Q: The site on this Rieske (2Fe-2S) protein from the Terrabacteria group is made of loops and short stretches of strand, where acidic and basic side chains lie among histidines, cysteines and glycines. How can a binder satisfy those polar groups while displacing the water around them?

Target: MAEFITVAATSDVEEGAAKAFEVKGAEVAVARSGSALYAFSDICTHRHCNLSMGGEIDGTTIRCECHGSMFSMETGEVIEGPATEAIKTYGVREQDGQIQVEA

Starting design, a 93-residue minibinder: VKRKYRVIDFGEAFRRVSSMSQEEFIRFILSVDFEDPFDVYALAFFRADEFDFEEVSRRILEEYVPSFPPEIRRQLERLREFLLRKWRRRRAA

Structure prediction before any mutation:
């Protein structure tokens, strides 16, 4: 059954940055852009690079540093290859000074 | 007519480029085909603290990238632009 799991304090993920957390055995990135939070698999579907490691956030997209695949942080869809498969997205919220991921 | 060279995997390429000079790197990447063509920029960026990445990435754009279909070329061009921005920021910091 899905539940919200605290992964960090609100201040731990800065604007324009992403950080990875282990959530029920999965590597989940949490990113902040335009005051919104996004949670998604940290694993690029092209060659399994970590999106939080040097990924470029622009609006609602993130671009993997390794080979430049670009994904929607909102839907997980591939916007630009070489990746061809979407990344999984997760519910995320800020509550009581905490960032919580729904897993 | 596509160029035909020995195909190299990322692990072997990564090991070989780790100790190359910039000129050795340029000769190497132009002498092989990569199983994943996007690895050429990943490898160049791995060495970006020691190379003139602007020059290396330009050589890749001019001499390697044109051999691919248009969609792949556009993606490689965008990857270059992205990596150049990161490289310039690193150097300014």
């Amino acid at each position: 059954m899905a539940e919200f799991i605290t992964v960090a304090a609100t201040s731990d993920v800065e604007e324009g940055a992403a950080k990875a957390f282990e959530v029920k055995g999965a590597e989940v990135a949490v990113a902040r852009s335009g005051s919104a939070l996004y949670a998604f698999s940290d694993i690029c579907t092209h060659r399994h690079c970590n999106l939080s490691m040097g990924g470029e956030i622009d609006g609602t997209t993130i671009r993997c540093e390794c080979h430049g695949s670009m994904f929607s942080m909102e839907t997980g869809e591939v916007i630009e290859g070489p990746a061809t498969e979407a990344i999984k997205t997760y519910g995320v919220r800020e509550q009581d000074g905490q960032i919580q991921v729904e897993a | 007519v596509k160029r035909k060279y020995r195909v190299i995997d990322f692990g072997e390429a990564f090991r070989r480029v780790s100790s190359m000079s910039q000129e050795e790197f340029i000769r190497f990447i132009l002498s092989v085909d990569f199983e994943d063509p996007f690895d050429v920029y990943a490898l160049a960026f791995f060495r970006a603290d020691e190379f003139d990445f602007e020059e290396v990435s330009r050589r890749i754009l001019e001499e390697y990238v044109p051999s691919f279909p248009p969609e792949i070329r556009r993606q490689l061009e965008r990857l270059r632009e992205f990596l150049l921005r990161k490289w310039r920021r690193r150097r300014a910091a």

A: All the structures and binding outcomes here are computed, and none is measured. The binder meets the site with helices 3 and 5 and a loop carrying its Asp36. Every mutation is in the binder, and each variant is compared with the template, the best design so far.

Q: I only have budget for variants that improve binding. Does Asp36 to Ser with Phe38 to Met, Phe45 to Asn and Arg78 to Glu qualify?

A: It doesn't; predicted binding falls sharply, and no reliable pose emerges. In the template, Asp36 hydrogen-bonds to the target's His46 and pairs with its Arg47. Phe38 rests against target His67 and Pro82, Phe45 against target Glu65, and Arg78 forms a salt bridge with target Glu80. Losing two rings and two charge pairs could explain the fall, but no mutation is isolated.

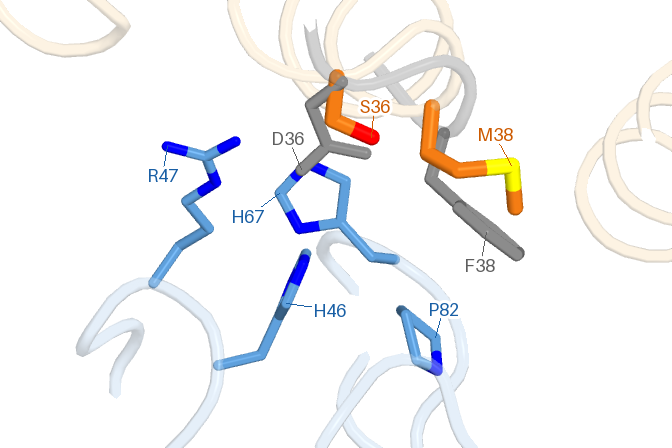
Phe38 to Met and Asp36 to Ser near target His46, Arg47, His67 and Pro82, with old side chains gray, new ones orange and target residues blue. Dashes in these pictures mark polar contacts in a single prediction; only those that persist from model to model count as bonds in the text.

Q: How is the thermodynamic favourability of binding affected by Ala42 to Leu, Phe45 to His, Phe82 to Tyr and Lys86 to His?

A: It goes far down in the prediction, leaving the binder's placement uncertain. The template's Phe82 lies across target Glu56, Arg63, Cys64 and Glu65, while Lys86 bonds to the backbone of target Gly54 and pairs with Glu65. Histidine is shorter than lysine and mostly neutral, so it may be unable to keep those links.

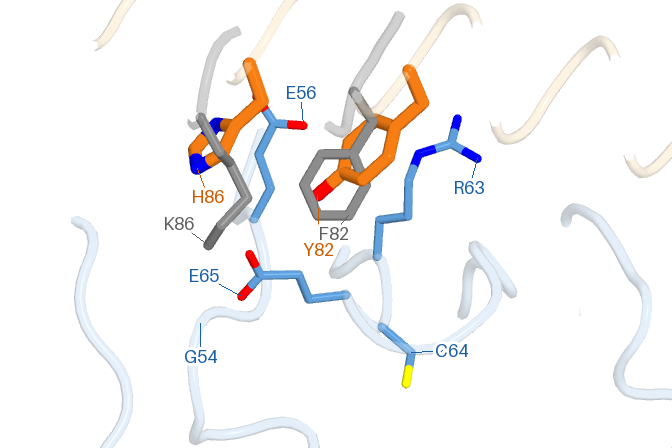
Phe82 to Tyr and Lys86 to His near target Gly54, Glu56, Arg63, Cys64 and Glu65.

Q: If Arg78 to Gln and Leu79 to Met were the only differences from the template, would binding remain the same?

A: No, it is predicted to decrease greatly, with no dependable pose. Glutamine cannot reproduce Arg78's salt bridge to target Glu80, and methionine puts a more flexible chain where Leu79 meets target His67. Either change could be responsible.

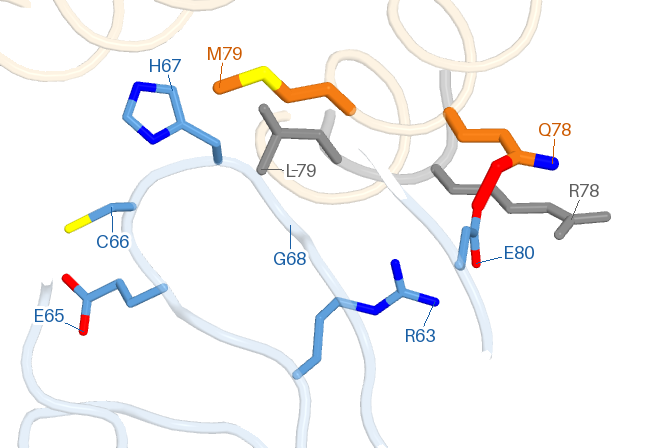
Arg78 to Gln and Leu79 to Met near target His67 and Glu80.

Q: Should Ala42 to Gly go into the affinity-maturation round?

A: No; it seems to undermine predicted binding. Ala42 brushes target Cys66 and His67, whereas glycine brushes only Cys66. That is little contact to lose, so glycine's tendency to loosen a helix, here helix 3, may also matter.

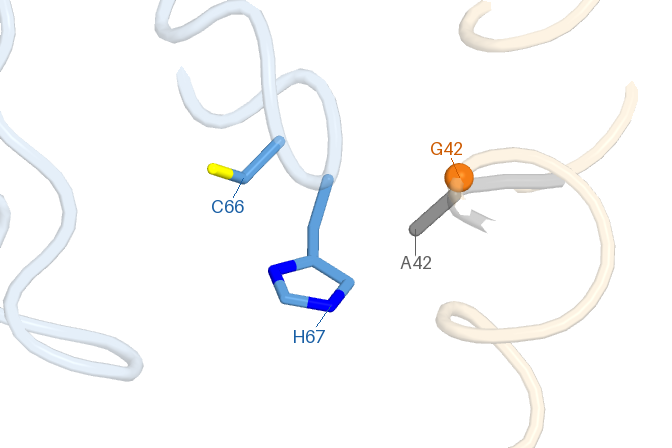
Ala42 to Gly near target Cys66 and His67.

Q: Describe how the Gln75 to Leu variant binds the target compared with the template.

A: It is predicted to bind more tightly, and becomes the template. On helix 5, Gln75 touches target Gly81; leucine keeps that contact and also leans on target Glu80. Glycine leaves backbone exposed and glutamate has a hydrocarbon stem, a surface that a nonpolar side chain probably covers at less cost than an amide.

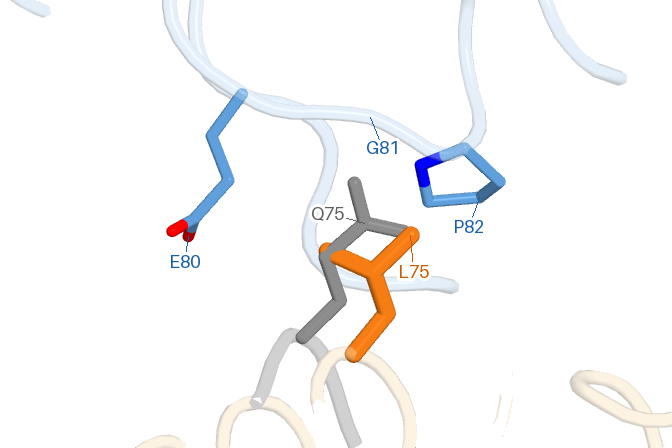
Gln75 to Leu near target Glu80, Gly81 and Pro82.

Q: Does Phe38 to Leu weaken the interaction between the binder and the target?

A: Yes, the modelled interaction is far weaker. Leucine still meets target His67 and Pro82, but contacts shift elsewhere. The binder's Glu35 replaces Asp36 in a salt bridge to target Arg47, and Ala42 presses closer to target Cys66. Leu75 loses target Glu80, and Phe82 loses target Cys64. A flat ring at 38 may therefore help seat the whole binder.

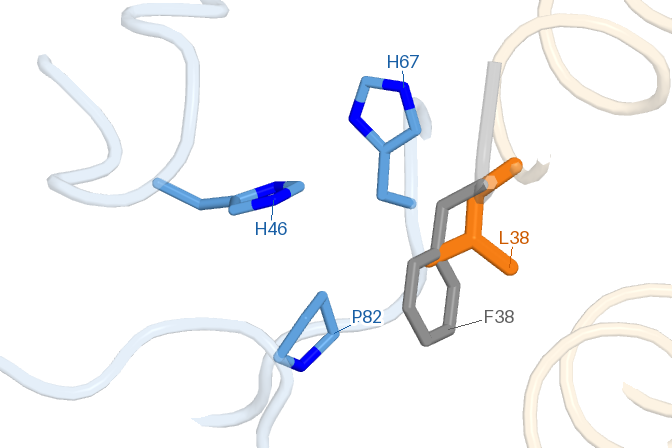
Phe38 to Leu near target His46, His67 and Pro82.

Q: Does a variant with Phe10 to Tyr, Ala42 to Pro, Ile72 to Thr and Leu79 to Gln earn a place in my budget?

A: It doesn't; predicted binding goes down. Gln79 only grazes target Cys66 and His67, where leucine sat firmly against His67. Positions 10 and 42 stay marginal and 72 stays off the interface, though proline may distort helix 3.

Elsewhere, Phe45 loses target Glu65, Leu75 loses target Glu80, and Phe82 trades target Glu56 for Gly68. The binder's Arg85 also approaches the like-charged target Arg63. The fit seems to shift, with no single cause identifiable.

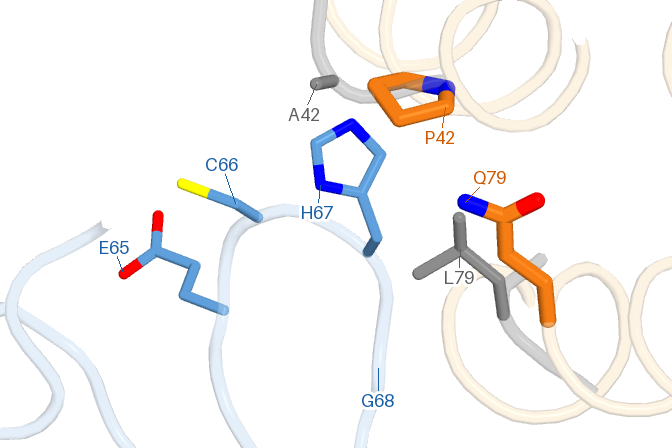
Leu79 to Gln and Ala42 to Pro near target Glu65, Cys66, His67 and Gly68.

Q: What do Phe38 to Met, Leu75 to Asp, Leu79 to Ser and Phe82 to Trp do to the favourability of binding?

A: It drops steeply in the prediction, and no convincing complex forms. All four replace nonpolar contact residues. Aspartate would bring negative charge beside target Glu80, serine would cover less of target His67, and tryptophan might crowd the strand around target Cys64.

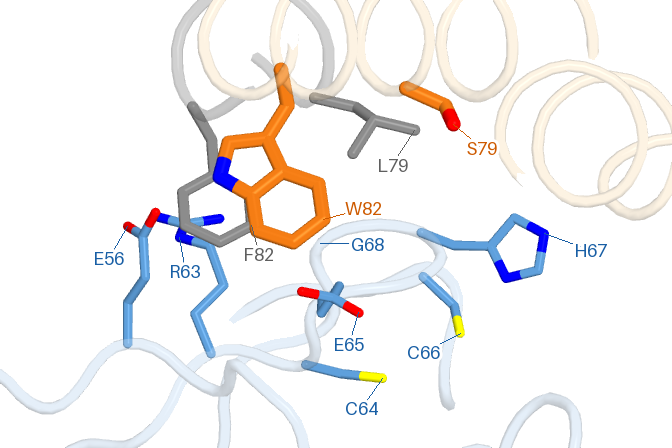
Phe82 to Trp and Leu79 to Ser near target Glu56, Arg63, Cys64, Glu65 and His67.

Q: Would binding stay the same with only Arg78 to Asn, Leu79 to Tyr, Leu83 to Asp and Arg85 to His?

A: No, it is expected to decrease greatly, and the pose is unresolved. The two arginines supply salt bridges to target Glu80 and Glu56, and Leu83 lightly touches target Glu65. Removing positive charge and adding an acid plausibly suits these glutamates poorly, while tyrosine may be too long beside target His67.

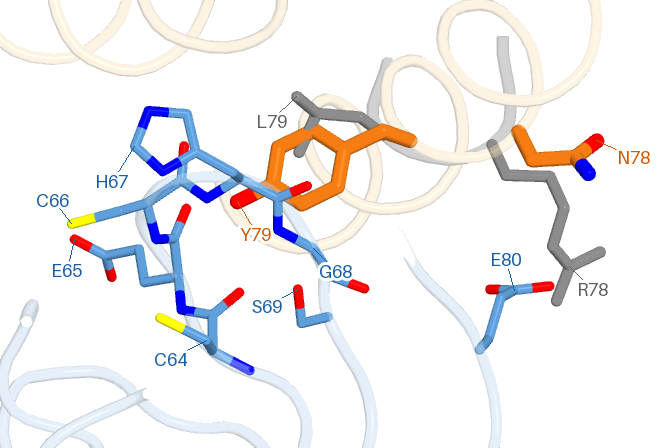
Leu79 to Tyr and Arg78 to Asn, laid onto the template's pose, near target Glu65, His67, Gly68 and Glu80.

Q: Should Arg27 to Asp, Phe38 to Met, Ala42 to Pro and Phe82 to Ala go into affinity maturation together?

A: No; they seem to undermine predicted binding severely, leaving no trustworthy pose. Arg27 has no lasting target contact, but the others remove the ring beside target His67, put proline in helix 3 and strip away the ring spanning target Glu56, Arg63, Cys64 and Glu65. Their effects cannot be separated.

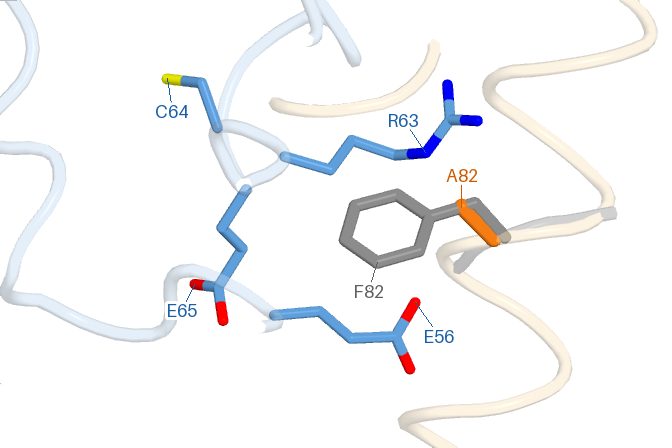
Phe82 to Ala, laid onto the template's pose, near target Glu56, Arg63, Cys64 and Glu65.

Q: Describe how the variant with Phe45 to Trp and Leu79 to His binds compared with the template.

A: It binds more tightly in the prediction, and both mutations are carried forward. Trp45 keeps phenylalanine's contact with target Glu65 and adds a hydrogen bond to it. His79 rests on target His67 as leucine did, extends to Gly68, and hydrogen-bonds to the backbone of Glu65 and Cys66. Rings bearing nitrogen can cover a surface while satisfying its polar groups, which probably explains the gain, although neither mutation is tested alone.

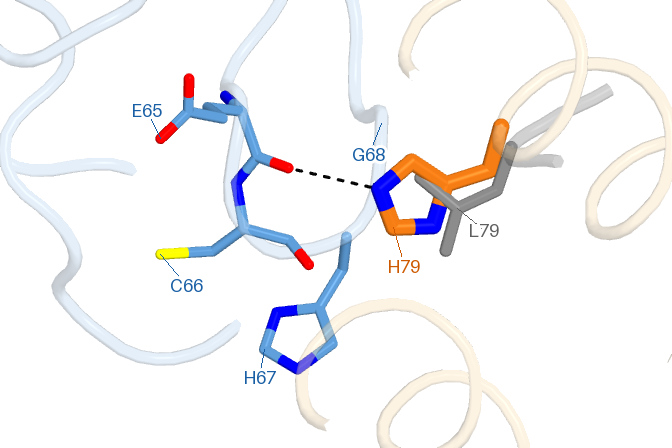
Leu79 to His near target Glu65, Cys66, His67 and Gly68.

Q: Does Ser18 to Ala weaken the interaction?

A: No, the modelled interaction is essentially unaffected. Neither side chain at this helix 1 position makes steady contact with the target, and the template keeps serine.

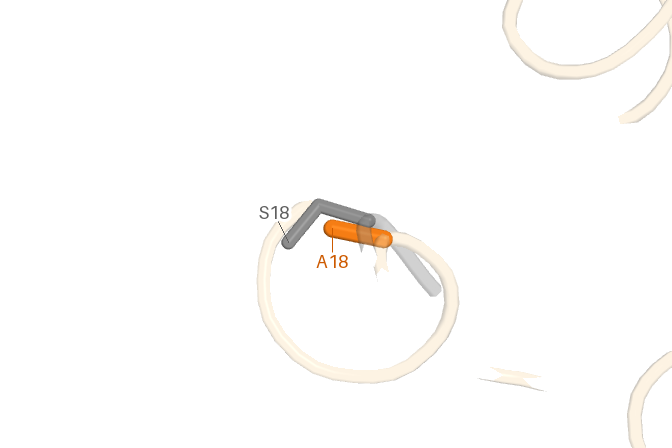
Ser18 to Ala, with no target residue close enough to be drawn.

Q: On my budget, does Phe38 to Ala with Phe82 to Ile, Leu83 to Asn and Lys86 to Arg qualify?

A: It doesn't; predicted binding is far lower, with no clear docking arrangement. Both phenylalanine contacts are replaced at once. Arginine keeps Lys86's charge, but its broader tip may not fit between target Gly54 and Glu65. Leu83 has only a faint contact to lose, with that same glutamate.

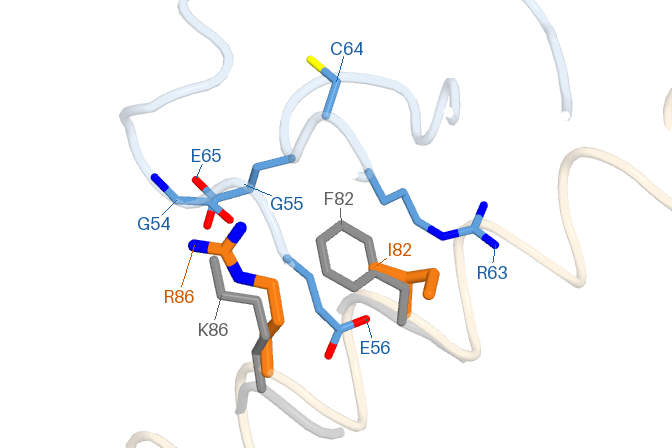
Phe82 to Ile and Lys86 to Arg, laid onto the template's pose, near target Gly54, Glu56, Arg63, Cys64 and Glu65.

Q: How does the favourability of binding respond to the binder's Arg27 to Glu, Ala48 to Ser, Pro66 to Ala and Arg78 to His?

A: It goes up in the prediction, and all four enter the template. Only position 78 steadily touches the target. Arg78 pairs with target Glu80 but also sits near the positive target Arg63. Histidine stays against Glu80 and hydrogen-bonds to it without that like-charge encounter. This is a plausible source of the gain, though the other three could act through the binder's fold.

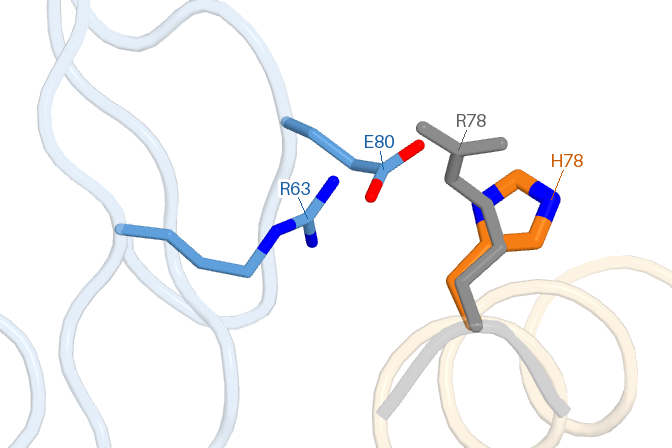
Arg78 to His near target Arg63 and Glu80.

Q: If Asp36 to Asn and Leu75 to Asn were the only differences, would binding hold steady?

A: No, it is predicted to decrease greatly. Asn36 keeps the hydrogen bond to target His46 and still touches Arg47, but the salt bridge is gone. Asn75 merely skims target Glu80 and Gly81, which leucine covers. Both losses may contribute.

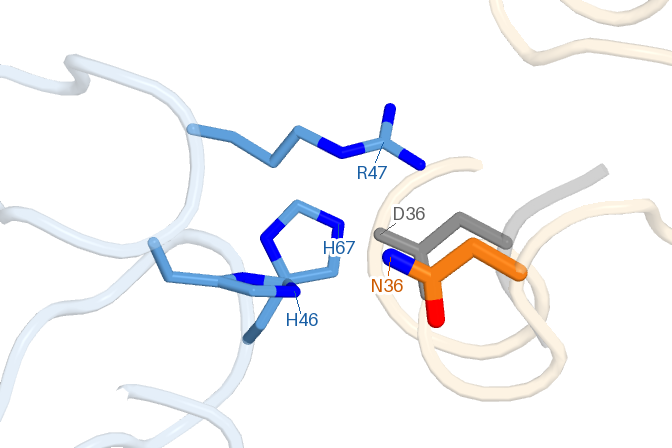
Asp36 to Asn near target His46, Arg47 and His67.

Q: Should Phe38 to Tyr go into the affinity-maturation round?

A: It is optional; predicted binding seems unaffected, and the template retains phenylalanine. Tyrosine lies against the same target residues, His67 and Pro82, with no new hydrogen bond. Taken with the leucine variant, this suggests that the aromatic ring is what counts.

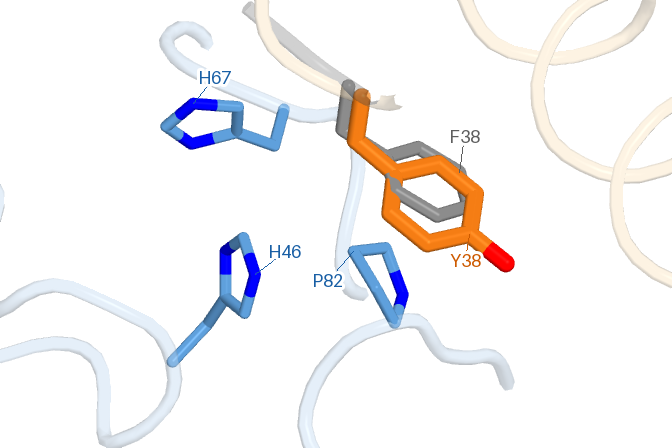
Phe38 to Tyr near target His46, His67 and Pro82.

Q: Describe the binding of the variant with Asp36 to Gln, Ala42 to Met, His78 to Gln and His79 to Tyr.

A: It is predicted to bind much more weakly than the template, without a settled pose. Gln36 has no charge for target Arg47, and methionine adds bulk beside target Cys66. Replacing the histidines also puts at risk the hydrogen bonds to target Glu80 and to the backbone of Glu65 and Cys66.

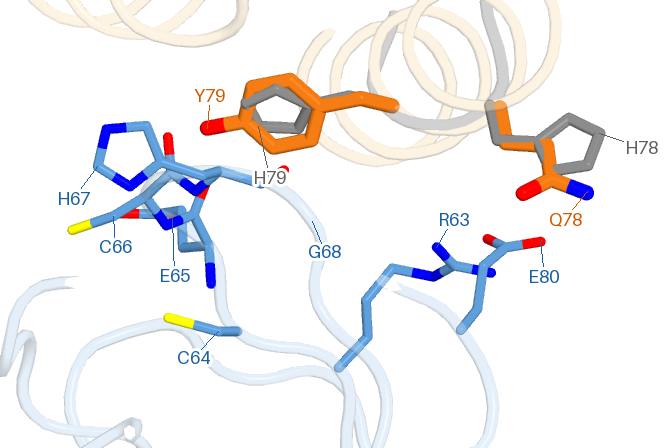
His79 to Tyr and His78 to Gln, laid onto the template's pose, near target Glu65, Cys66, His67 and Glu80.

Q: Do Asp36 to Glu and Phe82 to Val weaken the interaction?

A: Yes, greatly in the prediction, which gives no credible pose. Glutamate keeps the charge, but its extra length may misalign it with target His46 and Arg47. Valine is much smaller than phenylalanine and less comfortable in a helix. Either could account for the loss.

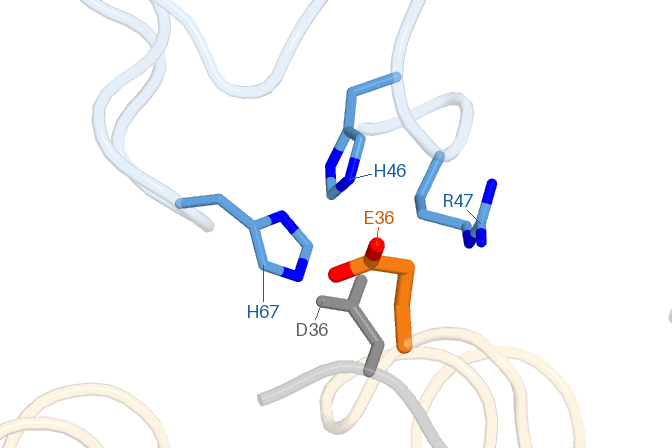
Asp36 to Glu near target His46, Arg47 and His67.

Q: Which design comes out best overall?

A: It carries Arg27 to Glu, Phe45 to Trp, Ala48 to Ser, Pro66 to Ala, Gln75 to Leu, Arg78 to His and Leu79 to His. It is predicted to bind far better than the starting design, with a confidently modelled interface.

Final design: VKRKYRVIDFGEAFRRVSSMSQEEFIEFILSVDFEDPFDVYALAWFRSDEFDFEEVSRRILEEYVASFPPEIRRLLEHHREFLLRKWRRRRAA

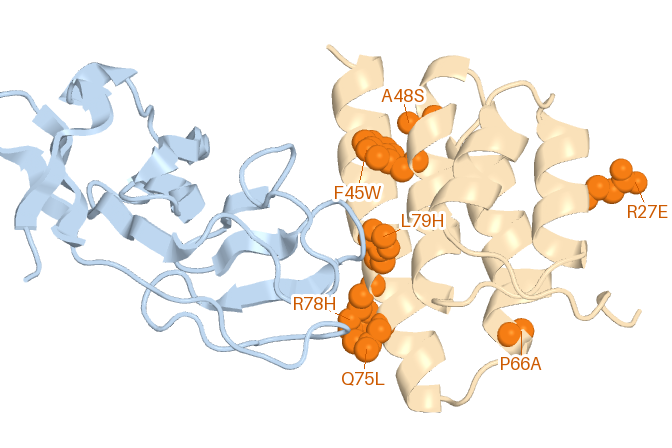
The whole final complex, with the target pale blue, the binder pale orange and side chains that differ from the start as orange spheres.

Q: What does this target want from a binder?

A: The predictions favor an aromatic ring at binder position 38 against target His67 and Pro82, and leucine at 75 over target Glu80 and Gly81. They also favor rings that hydrogen-bond, though these arrive with other mutations: Trp45 for target Glu65, His78 for target Glu80, and His79 for the target backbone at Glu65 and Cys66.

The binder's Phe82 spans the target strands, and every variant replacing it fares badly, always with other changes present. Around these contacts the charges are complementary: binder Asp36 and Asp39 meet target Arg47, Arg85 and Arg89 meet target Glu56, and Lys86 meets target Glu65.

The predictions argue against leucine at 38 and glycine at 42. More tentatively, they discourage small polar residues at 75, any replacement of Asp36 or Phe82, and removing several established contacts at once.